Substitutions in a minibinder against a peptidase C39 domain-containing protein

The binder covered a mixed surface on its target, a peptidase C39 domain-containing protein from unclassified Chloroflexota. Loops rich in acidic residues lay alongside helices and strands bearing methionine, valine and aromatic side chains. Nothing here rests on a binding measurement: every structure and outcome was predicted.

Target sequence: MFDFNQPRFMQISESHCGPAVIQMLLNRLDIDATQEEIAEAGGATSLIEMNGMRVDQLALAVHRLAPRLSFYYKEHTTINELVRVVNDYHTPAGVEWQGVFEDGEDGEDEDYREEVSVGHEDDFMRAVDGESEDSDYGHYSLVIRADRRSHHLVIMDPYKDYFSQARVFSFDEFDQRWYDYNEVPDPVSGEAVVLKDDHLMFVVVPRSVSYPRRMGMQAYAW

Starting binder, 65 residues: MTLRELGKTFLSDPAEGVREFERWASPREFKQRKKHVVKKFLLILLDKGIIDNKAYRKFIALVWK

Predicted structure:
């Protein structure tokens, strides 16, 4: 079985999961950048604690920090396409999904009564939007391997509780969580516009790598 | 009161949902993870047109105070 030598980085705050994934992808290609530098290069520093980073901001960060690399993304991606990128093209894939966070041991929430179960918020999400009941909130992680025999993905999750070892999710479990909602400013009014990212993956590769376009992946214009 | 209960109220009576959200959120000091969960809740309400941008910004300010 072919194995990636993928660097691991822990996100520096609750809002830096995107920068952490970009840091991993850049470091794999010998570009050293801090998560703060990535956030700044993507234009997210002032609002990252509230908004995190959108995929277009991650792409901008790569463009500015590593102009010899390409950032490709695809929406509405299938699990089979993700498996091809990771297994067949040996490229770790960034993904935007509803992360799985266990809250049992770290109950330092200042609202003593609210606690407890993330499942209550998941029930609302199903009632309002019909989304998976296991959802917490939007998150970035790095898919480093997929096993076609067992139907499992191996994920490097930069969250503090999970960064030290890979996490494993079934194809079906991940497929149900593979979305997020983002706020983007309307270019004219500046008002919040909701953007749903559905089955979004991205890769960072040298500019000589051509397969992403043959898979229907896109690049941003700068 | 939970976000699930607030969501059901917003779906059945948006004006009551607004009042209940303000009562629920005003006394709280949210941890960062919970702030993001609440923001996702508000984005879904905004996307479905249950609240407008003015309400969304007001509610975000209550959560990120």
């Amino acid at each position: 079985m072919f194995d990636f030598n993928q660097p691991r980085f822990m996100q520096i705050s609750e809002s830096h999961c995107g920068p952490a994934v970009i840091q991993m992808l850049l470091n794999r290609l010998d570009i050293d950048a801090t998560q703060e530098e990535i956030a700044e290069a993507g234009g997210a520093t002032s609002l990252i604690e509230m908004n995190g980073m959108r995929v277009d901001q991650l792409a901008l960060a790569v463009h500015r920090l590593a102009p010899r690399l390409s950032f490709y993304y695809k929406e509405h991606t299938t699990i089979n396409e993700l498996v091809r990128v990771v297994n067949d093209y040996h490229t770790p894939a960034g993904v935007e999904w509803q992360g799985v966070f266990e809250d049992g041991e770290d109950g330092e929430d200042e609202d003593y009564r609210e606690e407890v179960s993330v499942g209550h918020e998941d029930d609302f999400m199903r009632a309002v939007d019909g989304e998976s009941e296991d959802s917490d909130y939007g998150h970035y992680s790095l898919v480093i391997r997929a096993d076609r025999r067992s139907h499992h993905l191996v994920i490097m999750d930069p969250y503090k509780d999970y960064f030290s070892q890979a996490r494993v999710f079934s194809f079906d479990e991940f497929d149900q969580r593979w979305y997020d909602y983002n706020e983007v400013p309307d270019p004219v009014s500046g008002e919040a516009v909701v953007l749903k990212d559905d089955h979004l993956m991205f890769v960072v590769v040298p500019r000589s790598v051509s397969y992403p376009r043959r898979m229907g992946m896109q690049a941003y214009a700068w | 009161m939970t976000l699930r209960e607030l969501g059901k109220t917003f779906l059945s009576d948006p004006a009551e949902g607004v009042r209940e959200f303000e009562r629920w959120a005003s006394p709280r000091e949210f941890k960062q993870r919970k702030k993001h969960v609440v923001k996702k809740f508000l984005l879904i309400l905004l996307d479905k047109g249950i609240i407008d941008n003015k309400a969304y910004r007001k509610f975000i300010a209550l959560v990120w105070k």

In the starting model, binder helix 3 made most of the contacts, reaching target residues from E14 and Y137 to F124 and Y181. Binder helix 4 lay against the target's M50 and its strand residues E183 and A192. Each mutant was made from the best design so far and compared with it. Substitutions always refer to the binder, and the residues they touched belong to the target.

1. G7L replaced a helix 1 glycine that only grazed target F124. In the G7L variant, predicted recognition of the target was improved over the starting design. The leucine rested against F124 and V128, probably helping by covering a hydrophobic patch that glycine had no side chain to fill. Elsewhere, binder K40 gained a hydrogen bond to the backbone of target D136, and binder H36 lost contact with M50. G7L was carried forward.

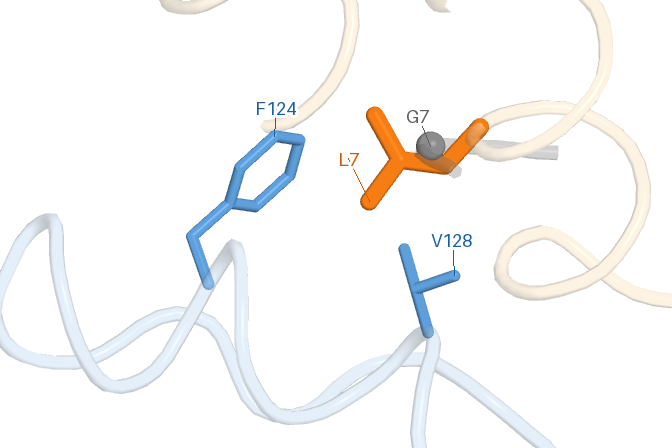
G7L beside target F124 and V128, with the old residue in gray, the new side chain in orange and target residues in blue. The close-ups each come from a single predicted structure, whose polar contacts are dashed; the text follows the consensus of the predictions, so the two can differ.

2. R33Q changed a helix 3 arginine that lay against target F101, Y112 and Y137 and hydrogen-bonded to Y112 and the F101 backbone. Against the target, R33Q made for a far worse predicted binder. The mutant could not be placed reliably, so there were no new contacts to interpret. This version of the binder may have depended on the long arginine to hold it against the target's loops.

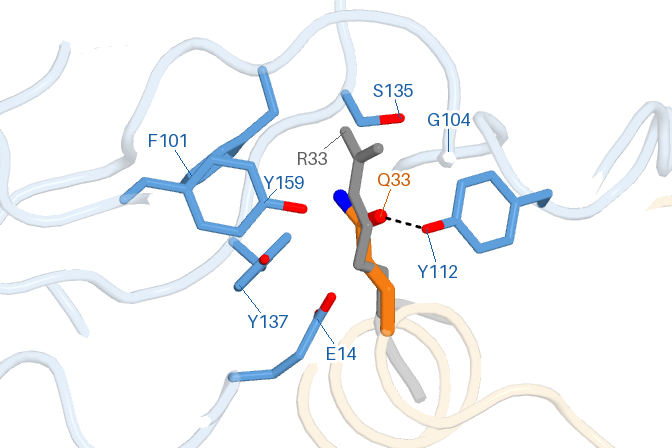
R33Q with target residues including F101, Y112, Y137 and Y159.

3. R33I/N53Y altered the same arginine along with a helix 4 asparagine that touched target E191 and A192 and hydrogen-bonded to the A192 backbone. The thing to know about R33I/N53Y is that it greatly weakened the modelled interaction. No trustworthy bound arrangement emerged. Lost hydrogen bonding at either site could have been responsible, but neither substitution was tried alone.

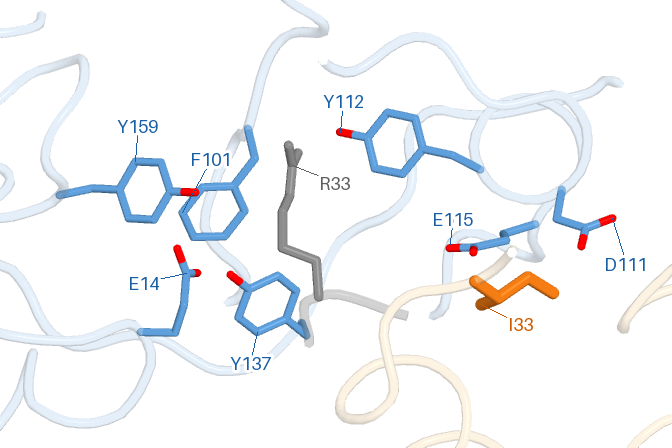
R33I laid onto the earlier design's pose, near target F101, Y112 and Y137.

4. E5R/K31S/H36F/W64F changed four binder positions. E5 in helix 1 and K31 in a loop had no lasting target contact, H36 in helix 3 leaned on Y137, and W64 in helix 4 lay on M50. In this variant, computed recognition of the target was greatly improved over the best design so far. F36 kept Y137 and added E14 and S15, F64 stayed on M50, and R5 and S31 only brushed E114 and D106, respectively. Binder T2 lost contact with E114, L7 left F124, and R28 lost its salt bridge to D111. Fuller packing of the phenyl ring at 36 among the target's loops is a plausible reason for the gain, although the credit cannot be divided. All four were carried forward.

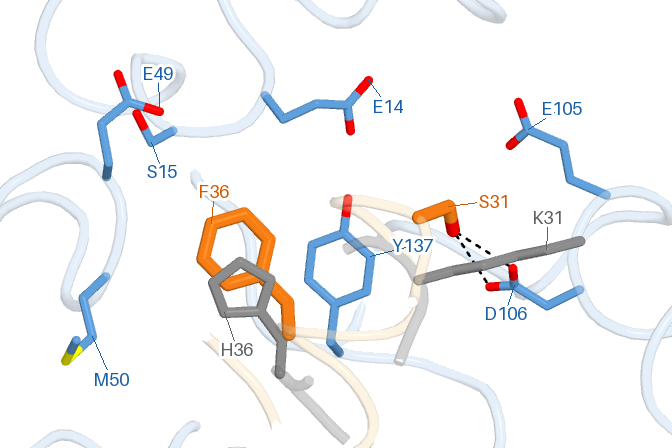
H36F and K31S with target residues including E14, S15, D106 and Y137.

5. D47W/F64Y replaced a helix 3 aspartate lying against target Y181 and V194, and the phenylalanine on M50. Against the target, the pair made for a worse binder in the prediction. W47 kept both partners and added K196, while Y64 remained on M50. Binder L43 picked up V194, and binder K40 stopped packing against Q98. These contacts do not clearly explain the decline.

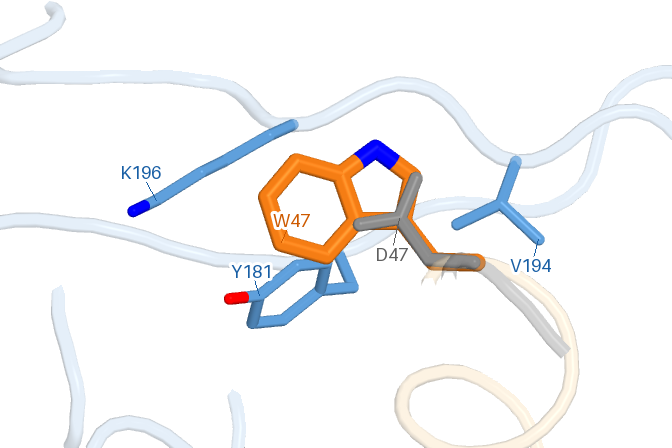
D47W beside target Y181, V194 and K196.

6. Q32K/F36W changed neighbours on helix 3. Q32 touched target E14 and hydrogen-bonded to the E49 backbone, while F36 sat among E14, S15 and Y137. The thing to know about Q32K/F36W is that it weakened the predicted interaction. K32 kept E14 and traded the backbone bond for a salt bridge with E49. W36 kept the ring's partners and added hydrogen bonds to the E49 and M50 backbones. The contacts alone do not account for the loss, though new polar pairings may fail to repay the cost of shedding water.

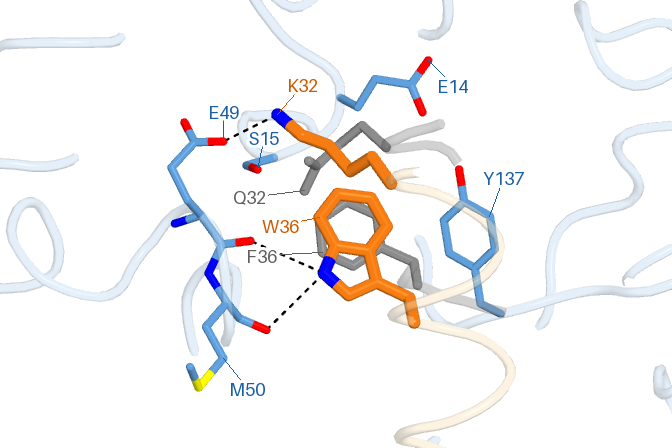
F36W and Q32K with target E14, S15, E49, M50 and Y137.

7. R33K/K34G/F36L/I44G fell entirely within helix 3. By now R33 lay against target V100, Y137 and Y159, hydrogen-bonded to Y159 and the F101 backbone, and formed a salt bridge with D161. K34 skimmed D106, F36 met E14, S15 and Y137, and I44 rested on Y181. In this variant, predicted recognition was far poorer than in the best design so far. The binder moved, leaving K33 with only E14, L36 without Y137, G34 without a steady partner and G44 scarcely reaching F124 and Y181. Binder K40 also lost Q98. Reduced packing probably contributed, and two flexible glycines may have destabilised the helix.

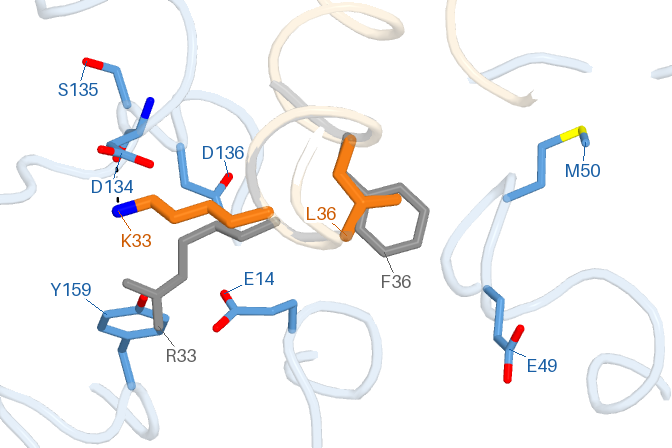
R33K and F36L, with the old binder laid onto the new pose, near target E14, E49, M50 and Y159.

8. Y56F/F64R altered helix 4, where Y56 lay against target E183 and A192 and hydrogen-bonded to E183, and F64 covered M50. Against the target, Y56F/F64R made for a far worse modelled binder. F56 kept the packing but had no hydroxyl for the hydrogen bond, R64 hardly reached M50, and binder L43 lost contact with E183. The missing hydroxyl, the charged side chain beside a nonpolar methionine, or both could explain the drop.

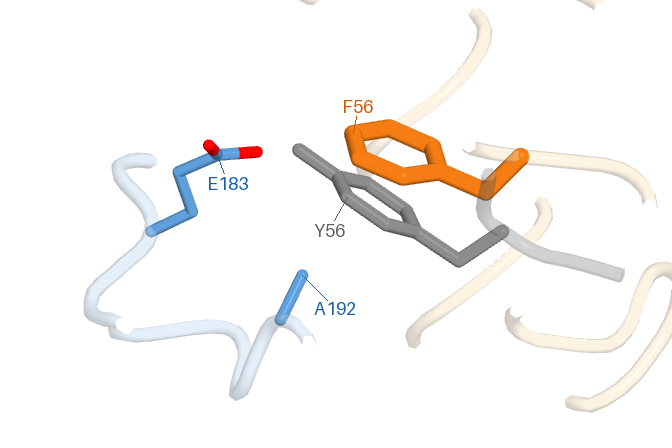
Y56F beside target E183 and A192.

9. Q32N/I44Y shortened the glutamine that reached target E14 and the E49 backbone, and enlarged the isoleucine on Y181. The thing to know about this pair is that it sharply weakened the computed interaction. N32 kept E14 but lost the hydrogen bond, and Y44 lay on F124 and M125 as the binder repositioned. Binder R4 gained a salt bridge with D129, but L43 came off Y181 and K40 no longer packed against Q98. The asparagine may have been too short, or the tyrosine too bulky for the space beside Y181.

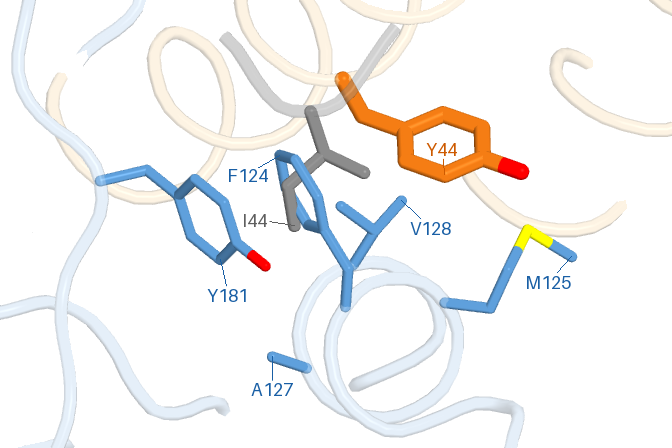
I44Y with target F124, M125, A127, V128 and Y181.

10. K48R exchanged a helix 3 lysine that made only glancing contact with target A127. In the K48R variant, predicted recognition was about equal to that of the best design so far. The arginine made similarly faint contact with F124, as might be expected of a charge-preserving swap at the rim of the interface. It was not kept.

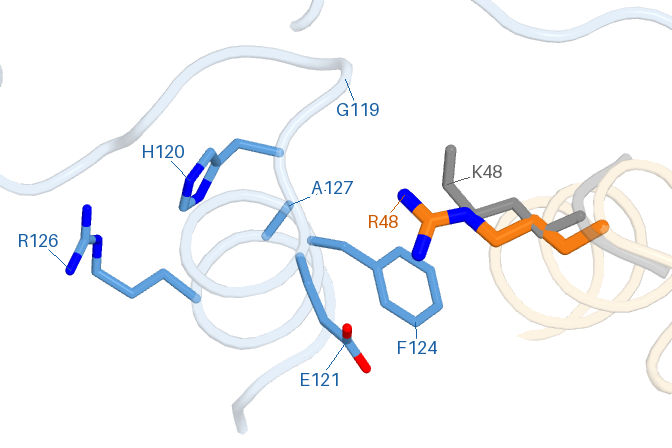
K48R near target residues including E121, F124 and A127.

11. R4Q removed the charge from a helix 1 residue resting on target M125. Against the target, R4Q made for an essentially unchanged binder in the prediction. The glutamine touched G130 instead, suggesting that one modest contact had replaced another. R4 stayed.

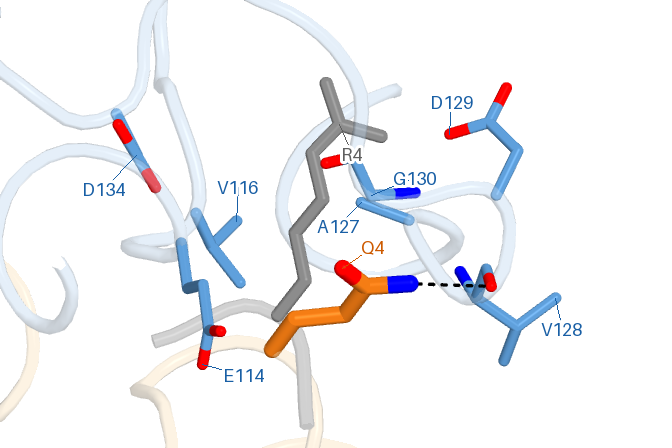
R4Q near target residues including V128, D129 and G130.

12. R28Q changed a binder loop arginine that had no persistent target partner at this stage. The thing to know about R28Q is that it left the predicted interaction about where it was. The glutamine found no partner either, so there was probably little to gain or lose. R28 stayed.

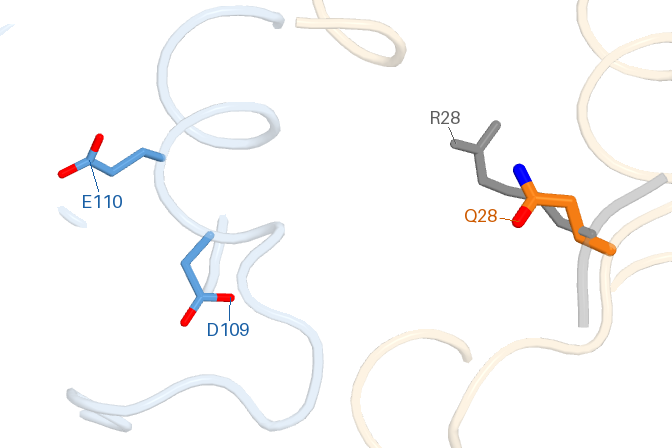
R28Q with target D109 and E110.

13. R4Q/F36L/K39D/I44R changed R4 on target M125, F36 among E14, S15 and Y137, and I44 on Y181. It also reversed the charge of K39 in helix 3, which hydrogen-bonded to target N51 and the M50 backbone and formed a salt bridge with E183. In this variant, modelled recognition was far poorer than in the best design so far, and the binder had no dependable placement. Since R4Q alone was neutral, suspicion falls on the other three. An aspartate facing E183 would be expected to repel it, though that effect was not isolated.

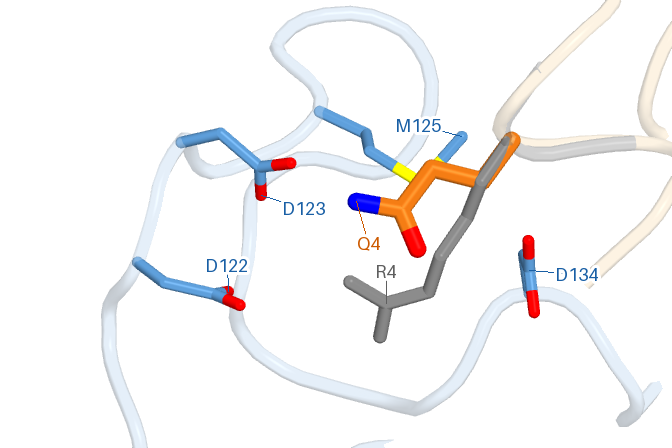
R4Q laid onto the earlier design's pose, near target D122, D123, M125 and D134.

14. F36L/K40S replaced the ring touching target E14, S15 and Y137, along with a helix 3 lysine. K40 lay against Q98 and hydrogen-bonded to it, and held D136 through a backbone hydrogen bond and a salt bridge. Against the target, F36L/K40S made for a far worse predicted binder. The binder settled differently, with L36 missing S15 and S40 touching only Y137. New contacts elsewhere, including binder I50 on F124, did not compensate. Serine lacks the reach and charge of lysine, which probably mattered, but every mutant containing F36L fared badly, so the leucine may share the blame.

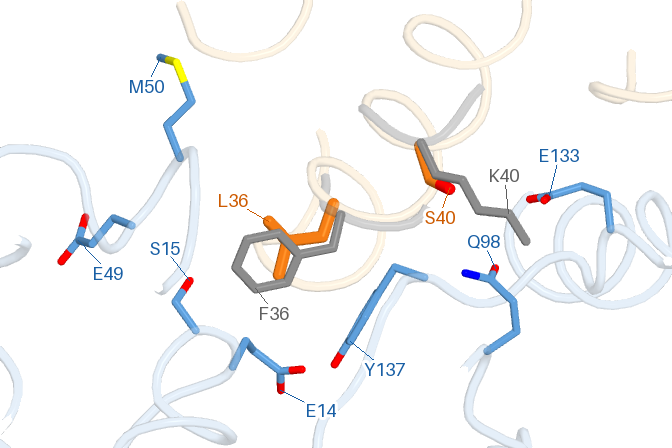
F36L and K40S with target residues including E14, S15, Q98 and Y137.

15. R33F/K34F/K39E/K48Q removed four positive charges from helix 3. R33 engaged target V100, F101, Y137, Y159 and D161, K39 linked M50, N51 and E183, and K34 and K48 lightly brushed D106 and A127, respectively. The thing to know about this set is that it severely weakened the computed interaction. No convincing complex was found. Losing so much positive charge against an acidic surface, while placing a glutamate near target E183, is a likely cause.

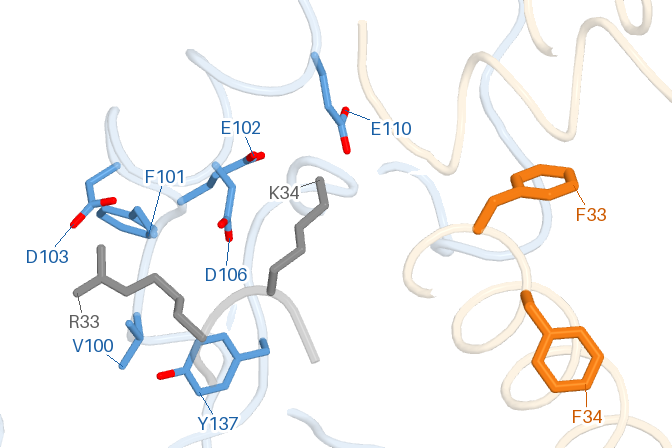
R33F and K34F laid onto the earlier design's pose, near target V100, F101, D106 and Y137.

16. M1R changed the binder's first residue, which had no regular contact with the target. In the M1R variant, predicted recognition roughly matched that of the best design so far. The arginine was no more engaged, presumably because the chain end lay outside the interface. It was not kept.

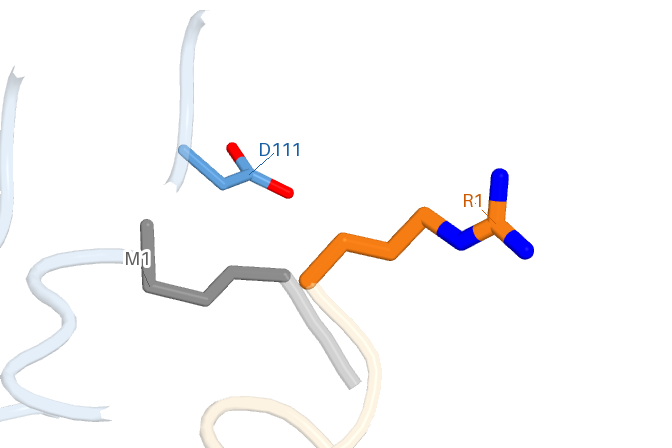
M1R, with the old binder laid onto the new pose, and target D111.

17. I44V trimmed one carbon from the helix 3 isoleucine on target Y181. Against the target, I44V made for a worse modelled binder. The valine touched F124 and A127 as well as Y181, but the whole binder shifted: its L7, K48 and I50 came onto F124, while its V37 left S135. This single substitution suggests that isoleucine's size and shape helped seat the helix, which also fits the mutants carrying glycine, tyrosine or arginine here.

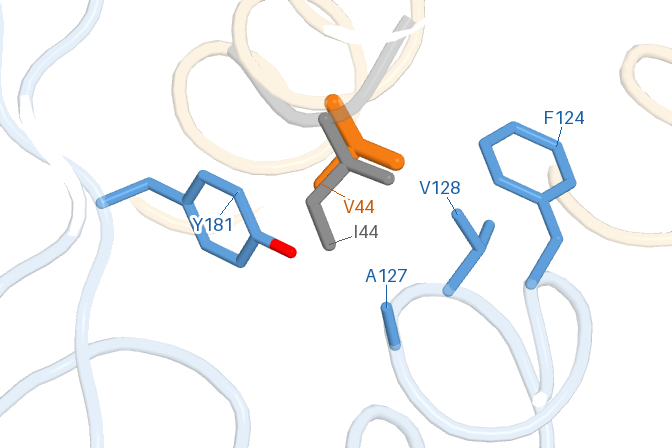
I44V with target F124, A127, V128 and Y181.

18. R33Q/L45G replaced the arginine engaging target V100, F101, Y137, Y159 and D161, and a helix 3 leucine that by then had no stable target contact. The thing to know about R33Q/L45G is that it strengthened the predicted interaction. Q33 lay against Y137 and hydrogen-bonded to both Y137 and Y159, while G45 had no steady partner. Binder L3 gained a hydrogen bond from its backbone to E133, R28 formed a salt bridge with D109, L7 moved from M125 to F124, and K40 stopped packing against Q98. An amide suits tyrosine hydroxyls, yet R33Q had done very badly in mutant 2. The substitutions from mutant 4 may have made the arginine dispensable, or G45 may have let the helix adjust; no mutant separated these possibilities. Both substitutions were kept.

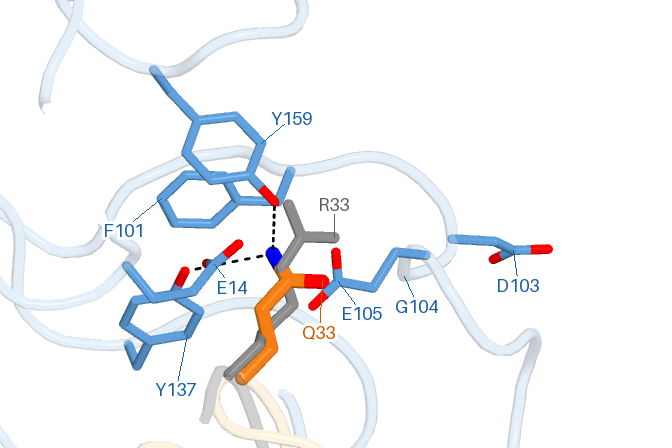
R33Q with target residues including F101, Y137 and Y159.

Mutant 18 was the best design overall, carrying E5R/G7L/K31S/R33Q/H36F/L45G/W64F. It was predicted to bind far better than the starting design, and its interface was modelled with confidence.

Final sequence: MTLRRLLKTFLSDPAEGVREFERWASPREFSQQKKFVVKKFLLIGLDKGIIDNKAYRKFIALVFK

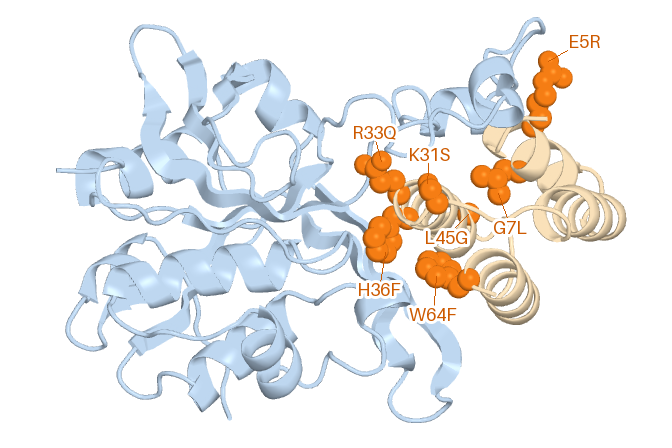
The whole final complex, with the target in pale blue, the binder in pale orange and side chains that differ from the start as orange spheres.

For this target, the predictions favored an interface carried by binder helix 3, with long, positively charged side chains facing the acidic residues. In the final model, binder K39 joined target M50, N51 and E183, while binder K40 paired with E131 and the backbones of S132 and D136. Beside them, the favored residues were phenylalanine at 36 against target E14, S15 and Y137, isoleucine at 44 against V128 and Y181, and glutamine at 32 reaching the E49 backbone. Position 33 suited a hydrogen-bonding side chain, arginine or glutamine depending on the rest of the binder.

On the flanking helices, the predictions favored leucine at 7 over target F124, tyrosine at 56 bonding to E183, and phenylalanine at 64 on M50. The preferences at 7 and 44 rest on single substitutions, whereas most others were inferred from combinations. The swaps tried alone at 1, 4, 28 and 48 made little predicted difference. The predictions disfavored mutants with an acid at 39, a short side chain at 40, leucine or tryptophan at 36, a smaller or bulkier residue at 44, or tyrosine or arginine at 64, even when those mutants gained new contacts.